# Substitutions in a nanobody against a Lentimonas protein

The target was an unannotated protein, or possibly one domain of it, from an unclassified Lentimonas.

Target sequence: MNTLKALLLIATALFLGGCASTPKSIAGNYALLSLTGSDATIDEPIIMHVRDTSIAGSGPVNQWQAPIEDDEIGQMITTRRAGPPNMMQFESDLISALEGSEFELDGRGKLTFTKKRKVTAVFQYVDVEPETSASKE

Starting nanobody, numbered sequentially: EVQLVESGGGLVQPGGSLRLSCTASGMTYRFTFMGWYRQAPGNQRELAATIFSNGTIKYADSVKGRFTISRDKNTVYLQMNSLKPEDTAVYYCHLFILTRSLGTFNYWGQGTQVTVSS

All structures and changes in binding described here were predicted by computation, not measured.

## Mutant 1

The starting nanobody, the first template, had no reliable pose from which to read contacts. It received T to A at position 56 in CDR2 and F to Y at position 96 in CDR3. The pair was expected to hurt binding. The mutant also lacked a reliable pose, leaving the cause unknown.

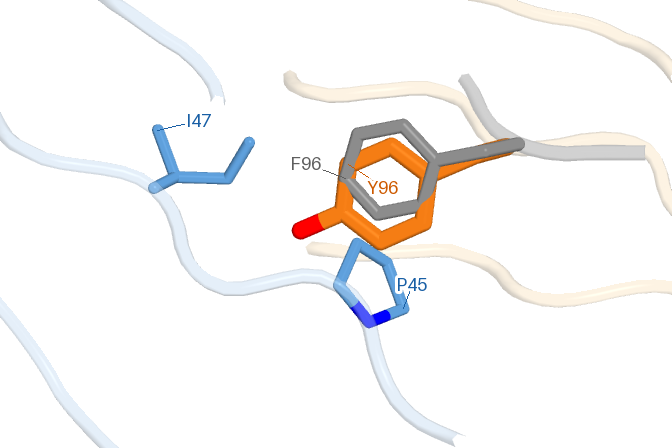
F to Y at position 96, with the old side chain gray, the new one orange, and target P45 and I47 blue. Dashes in these pictures mark polar contacts in a single prediction; a bond that most other predictions lack is treated as absent in the text.

## Mutant 2

The same template received F to L at position 52 and I to L at position 57 in CDR2, with T to Q at position 104 in CDR3. These were expected to help greatly, and the mutant became the template.

A defined pose emerged, with binder L52 against target L33 and Q124, and binder Q104 against target I47. Binder L57 made no consistent contact. Leucine may have fitted the target's strands better than the bulkier phenylalanine, but no substitution was tested alone.

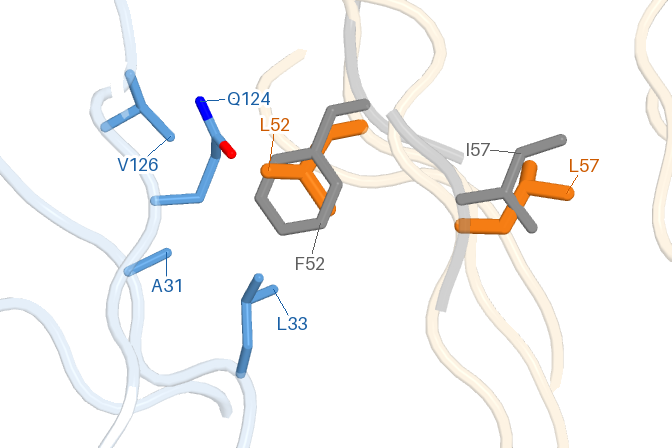
F to L at position 52 and I to L at position 57, with target A31, L33, Q124 and V126.

## Mutant 3

F to H at position 33 in CDR1 altered a contact with target A31 and P45, and L to Y at position 102 in CDR3 altered one with target H49. Predicted binding was hurt badly, and the pose became uncertain. Histidine may have been too polar for its nonpolar neighbors, or tyrosine too large.

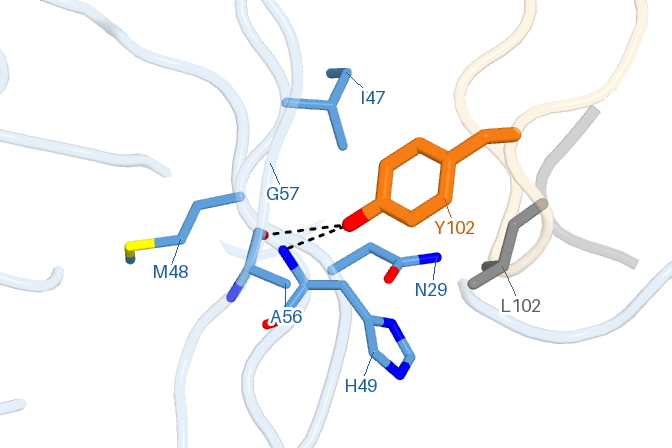
L to Y at position 102, with target N29, I47 and H49.

## Mutant 4

G to R at position 103 and F to L at position 105 replaced CDR3 residues that had no lasting contact with the target. The pair was expected to help and was carried forward.

Binder R103 only grazed target E131, binder L105 found no partner, and binder Y29 lost contact with target E129. Attraction between arginine and this acidic loop was plausible, but the contacts explained little.

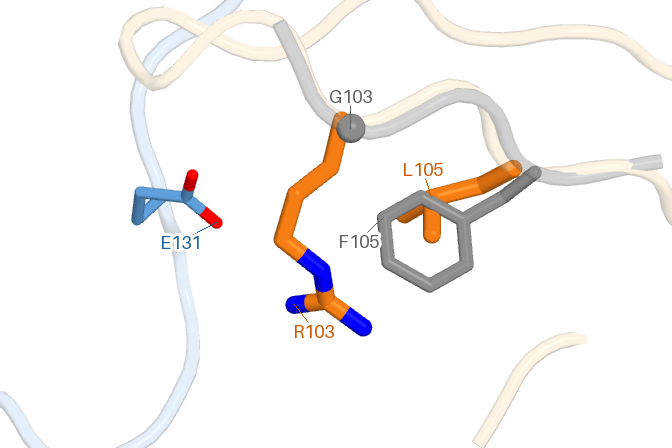
G to R at position 103 and F to L at position 105, with target E131.

## Mutant 5

This mutant combined F to I at position 33, K to I at position 58 in CDR2, and T to L at position 99 in CDR3. The phenylalanine had touched target A31 and P45. The lysine had lain against target L33 and hydrogen-bonded to the backbone of target L32, while the threonine had hydrogen-bonded to target E131. The combination was expected to help and became the template.

Binder I33 only brushed target V126, I58 stayed against target L33, and L99 met target E129 and A134. CDR1 contacts also shifted: Y29 regained target E129, the R30 backbone bonded to that glutamate, and F31 reached target D127. Binder T32 and Q104 lost their contacts. Closer engagement of the target's C-terminal loop may have outweighed the lost hydrogen bonds, though the credit could not be divided.

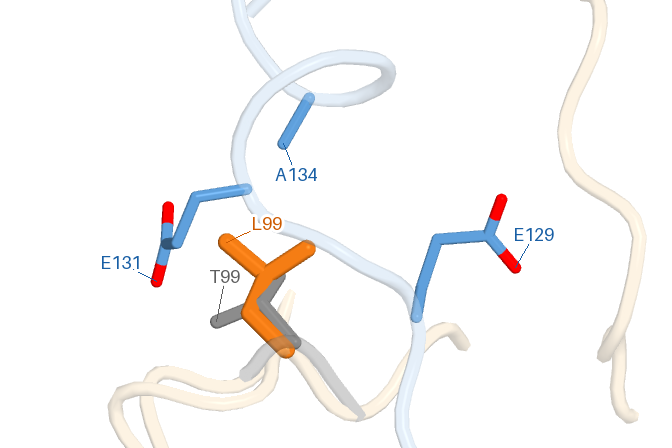
T to L at position 99, with target E129, E131 and A134.

## Mutant 6

CDR3 received L to N at position 98, S to K at position 101 and L to R at position 102. Binder L98 had touched target N29 and V128 and bonded backbone to backbone with target E129. Binder S101 had hydrogen-bonded to target E131, and L102 had rested on target H49.

The set was expected to hurt severely. No dependable pose remained, perhaps because polar side chains could not replace the leucines' packing, or lysine the serine's short-reach bond.

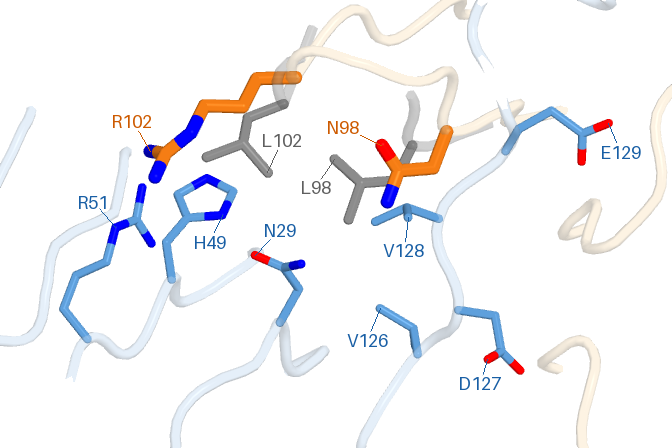
L to N at position 98 and L to R at position 102, overlaid on the template's pose with target N29, H49, V128 and E129.

## Mutant 7

Y to K at position 29 in CDR1 accompanied L to F at position 102. The tyrosine had lain along target E129, S133 and A134, and the leucine against target H49. Together they hurt predicted binding.

Binder F102 still met target H49, but K29 kept only target E129. A broad ring may have suited this loop better than an opposite charge, although the phenylalanine could also have contributed.

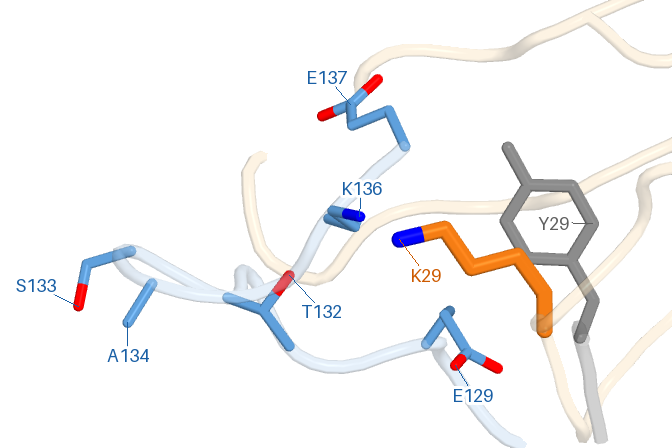
Y to K at position 29, with target E129, S133 and A134.

## Mutant 8

The substitutions were T to N at position 28, R to L at position 30 and L to A at position 105. In CDR1, T28 had grazed target E129 and S133, and the R30 backbone had bonded to target E129. Binder L105 had no regular partner.

These were expected to hurt greatly. The nanobody could no longer be placed reliably, which such sparse side-chain contacts did not explain.

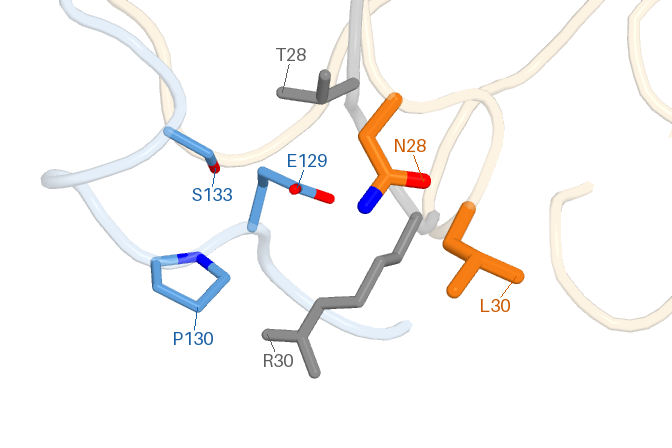
T to N at position 28 and R to L at position 30, overlaid on the template's pose with target E129, P130 and S133.

## Mutant 9

T to N at position 28, on the interface's edge, was paired with N to R at position 106, where the CDR3 asparagine had hydrogen-bonded to target E44. The pair hurt modelled binding badly.

Binder R106 formed a salt bridge with target E44, and F31 gained packing against target V128 and E129. However, target E129 lost its contact with binder Y29 and its bonds to the backbones of binder R30 and F31. The salt bridge apparently could not repay this disturbance of CDR1.

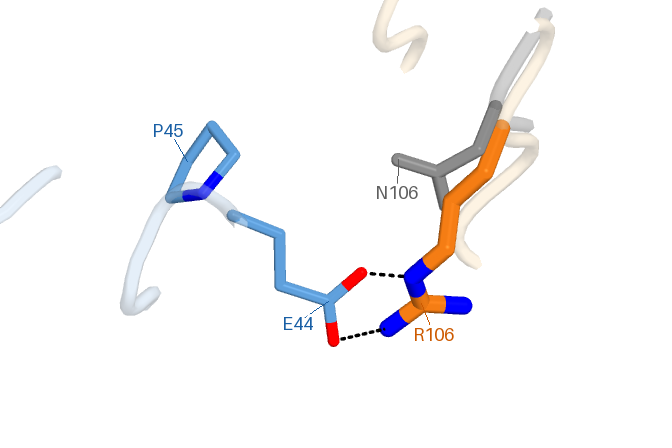
N to R at position 106, with target E44 and P45.

## Mutant 10

L to K at position 52 came with S to N at position 101 and Y to R at position 107. The leucine had touched target A31 and Q124, the serine had bonded to target E131, and the CDR3 tyrosine had no stable contact.

The prediction was that these would hurt severely, and no clear pose survived. A charge beside nonpolar target A31, or disrupted bonding to target E131, could have been responsible.

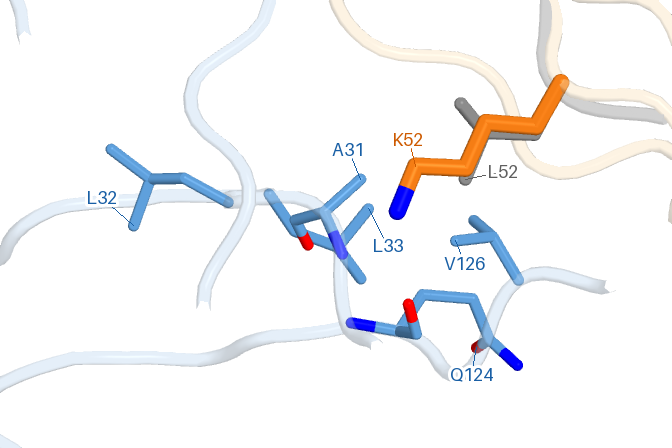
L to K at position 52, overlaid on the template's pose with target A31, L33 and Q124.

## Mutant 11

T to S at position 28 and Y to F at position 29 trimmed residues beside target E129 and S133, the tyrosine also reaching target A134. They were expected to make little difference, and the template stayed.

Binder S28 still grazed target E129, and F29 retained target E129 and S133. This suggested that the ring mattered more than its hydroxyl.

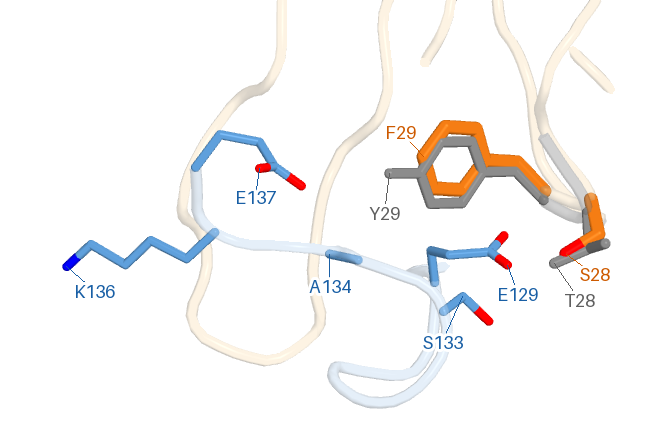
T to S at position 28 and Y to F at position 29, with target E129, S133 and A134.

## Mutant 12

L to S at position 52 shortened the side chain against target A31 and Q124, while S to R at position 101 lengthened the one bonded to target E131. This was expected to hurt greatly. The pose was again unresolved, consistent with a need for nonpolar bulk at binder position 52, a small residue at 101, or both.

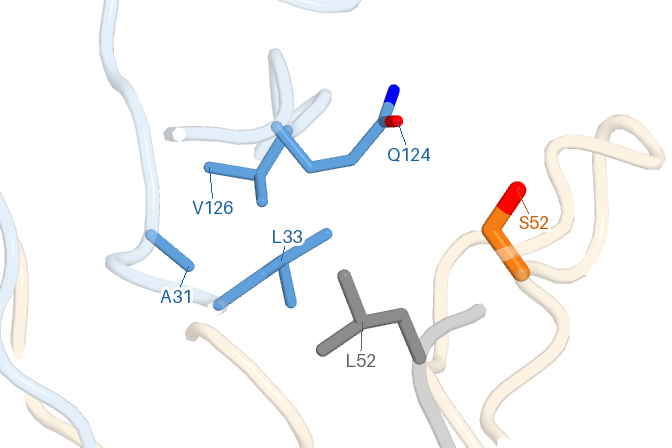
L to S at position 52, with target A31, L33, Q124 and V126.

## Mutant 13

F to Y at position 31 was combined with I to W at position 58. Binder F31 had touched target D127 and bonded through its backbone to target E129, while I58 had rested on target L33. Predicted binding was hurt substantially.

Both new residues kept those contacts, Y31 added target V128 and P130, and binder R45 gained a salt bridge with target D43. Yet in the binder's framework, Y37 left target D43 and E44, and L47 lost its backbone bond to target I42. The larger side chains may have shifted the nanobody off these supports.

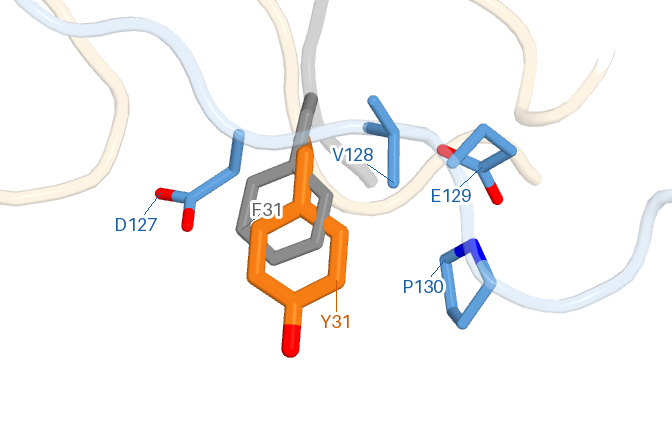
F to Y at position 31, with target D127, V128, E129 and P130.

## Mutant 14

R to K at position 30 and L to I at position 98 changed residues whose backbones bonded to target E129. The leucine had also touched target N29 and V128. The pair was expected to hurt.

The backbone bonds persisted, but binder I98 exchanged target N29 for target I47. Binder L47 and D61 lost packing against target I42 and D39, respectively. Isoleucine's branching near the backbone may have altered the fit.

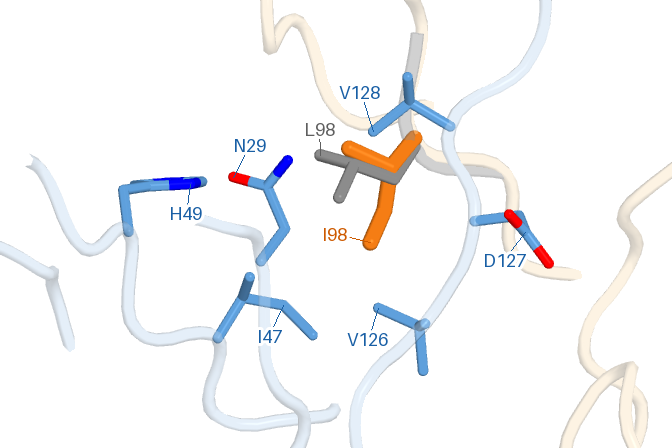
L to I at position 98, with target N29, I47 and V128.

## Mutant 15

This mutant carried T to G at position 56, R to P at position 100 and L to F at position 102. The old residues had touched target L33, V128 and H49, respectively, and the arginine had shared a backbone bond with target E129. The set hurt computed binding.

Binder G56 scarcely reached target L33, and P100, lacking an amide hydrogen, lost the backbone bond. These losses probably outweighed gains that included binder F102 against target R51 and a salt bridge from binder R103 to target E131.

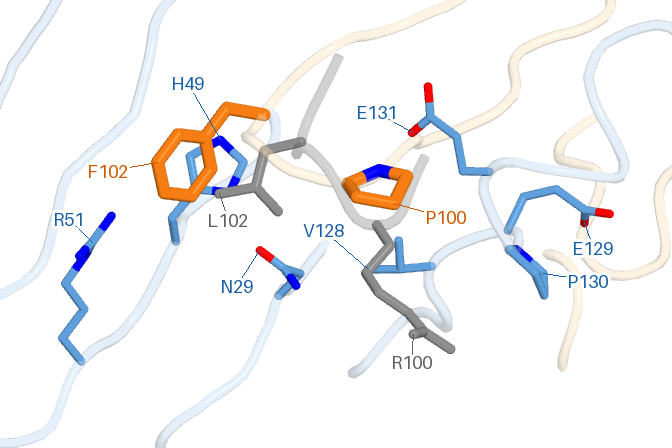
R to P at position 100 and L to F at position 102, with target H49, R51, V128, E129 and E131.

## Mutant 16

F to Y at position 31 joined F to V at position 96 and R to K at position 103. Binder F31 had engaged target D127 and E129, F96 had covered target P45 and I47, and R103 had no persistent contact.

The set was expected to hurt greatly and gave no trustworthy pose. Valine may have been too small for the nonpolar patch, although binder Y31 had also appeared in the unfavorable mutant 13.

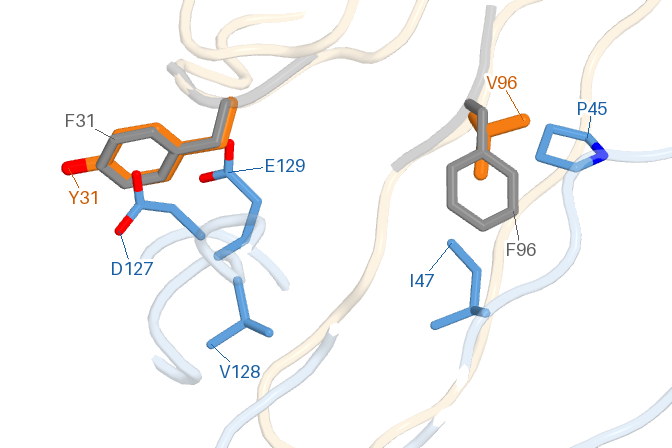
F to Y at position 31 and F to V at position 96, with target P45, I47, D127 and E129.

## What the predictions favored

The best design overall was mutant 5, which included the substitutions of mutants 2 and 4.

Final sequence: EVQLVESGGGLVQPGGSLRLSCTASGMTYRFTIMGWYRQAPGNQRELAATILSNGTLIYADSVKGRFTISRDKNTVYLQMNSLKPEDTAVYYCHLFILLRSLRQLNYWGQGTQVTVSS

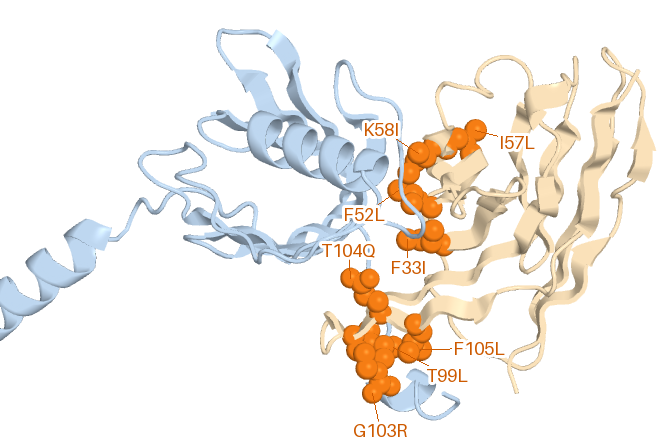
The final complex, with the target pale blue, the binder pale orange and side chains that differ from the start as orange spheres.

The predictions favored a binder that held the target's loop from D127 to A134 through backbone hydrogen bonds at binder positions 30, 31, 98 and 100. Around these, they preferred an aromatic ring at 29, phenylalanine at 31, leucines at 98 and 99, and serine at 101 facing target E131.

Against the target's strands, they favored moderately sized aliphatic residues at binder positions 52, 58 and 102, with threonine at 56 and phenylalanine at 96. Binder Y37, L47 and N106 supported the target's loop from I42 to E44.

Because substitutions came in groups, these preferences remained inferences. The predictions argued against polar residues at the nonpolar contacts, extra bulk at binder positions 31, 58, 101 and 102, proline at 100, and salt bridges gained at the cost of backbone hydrogen bonds.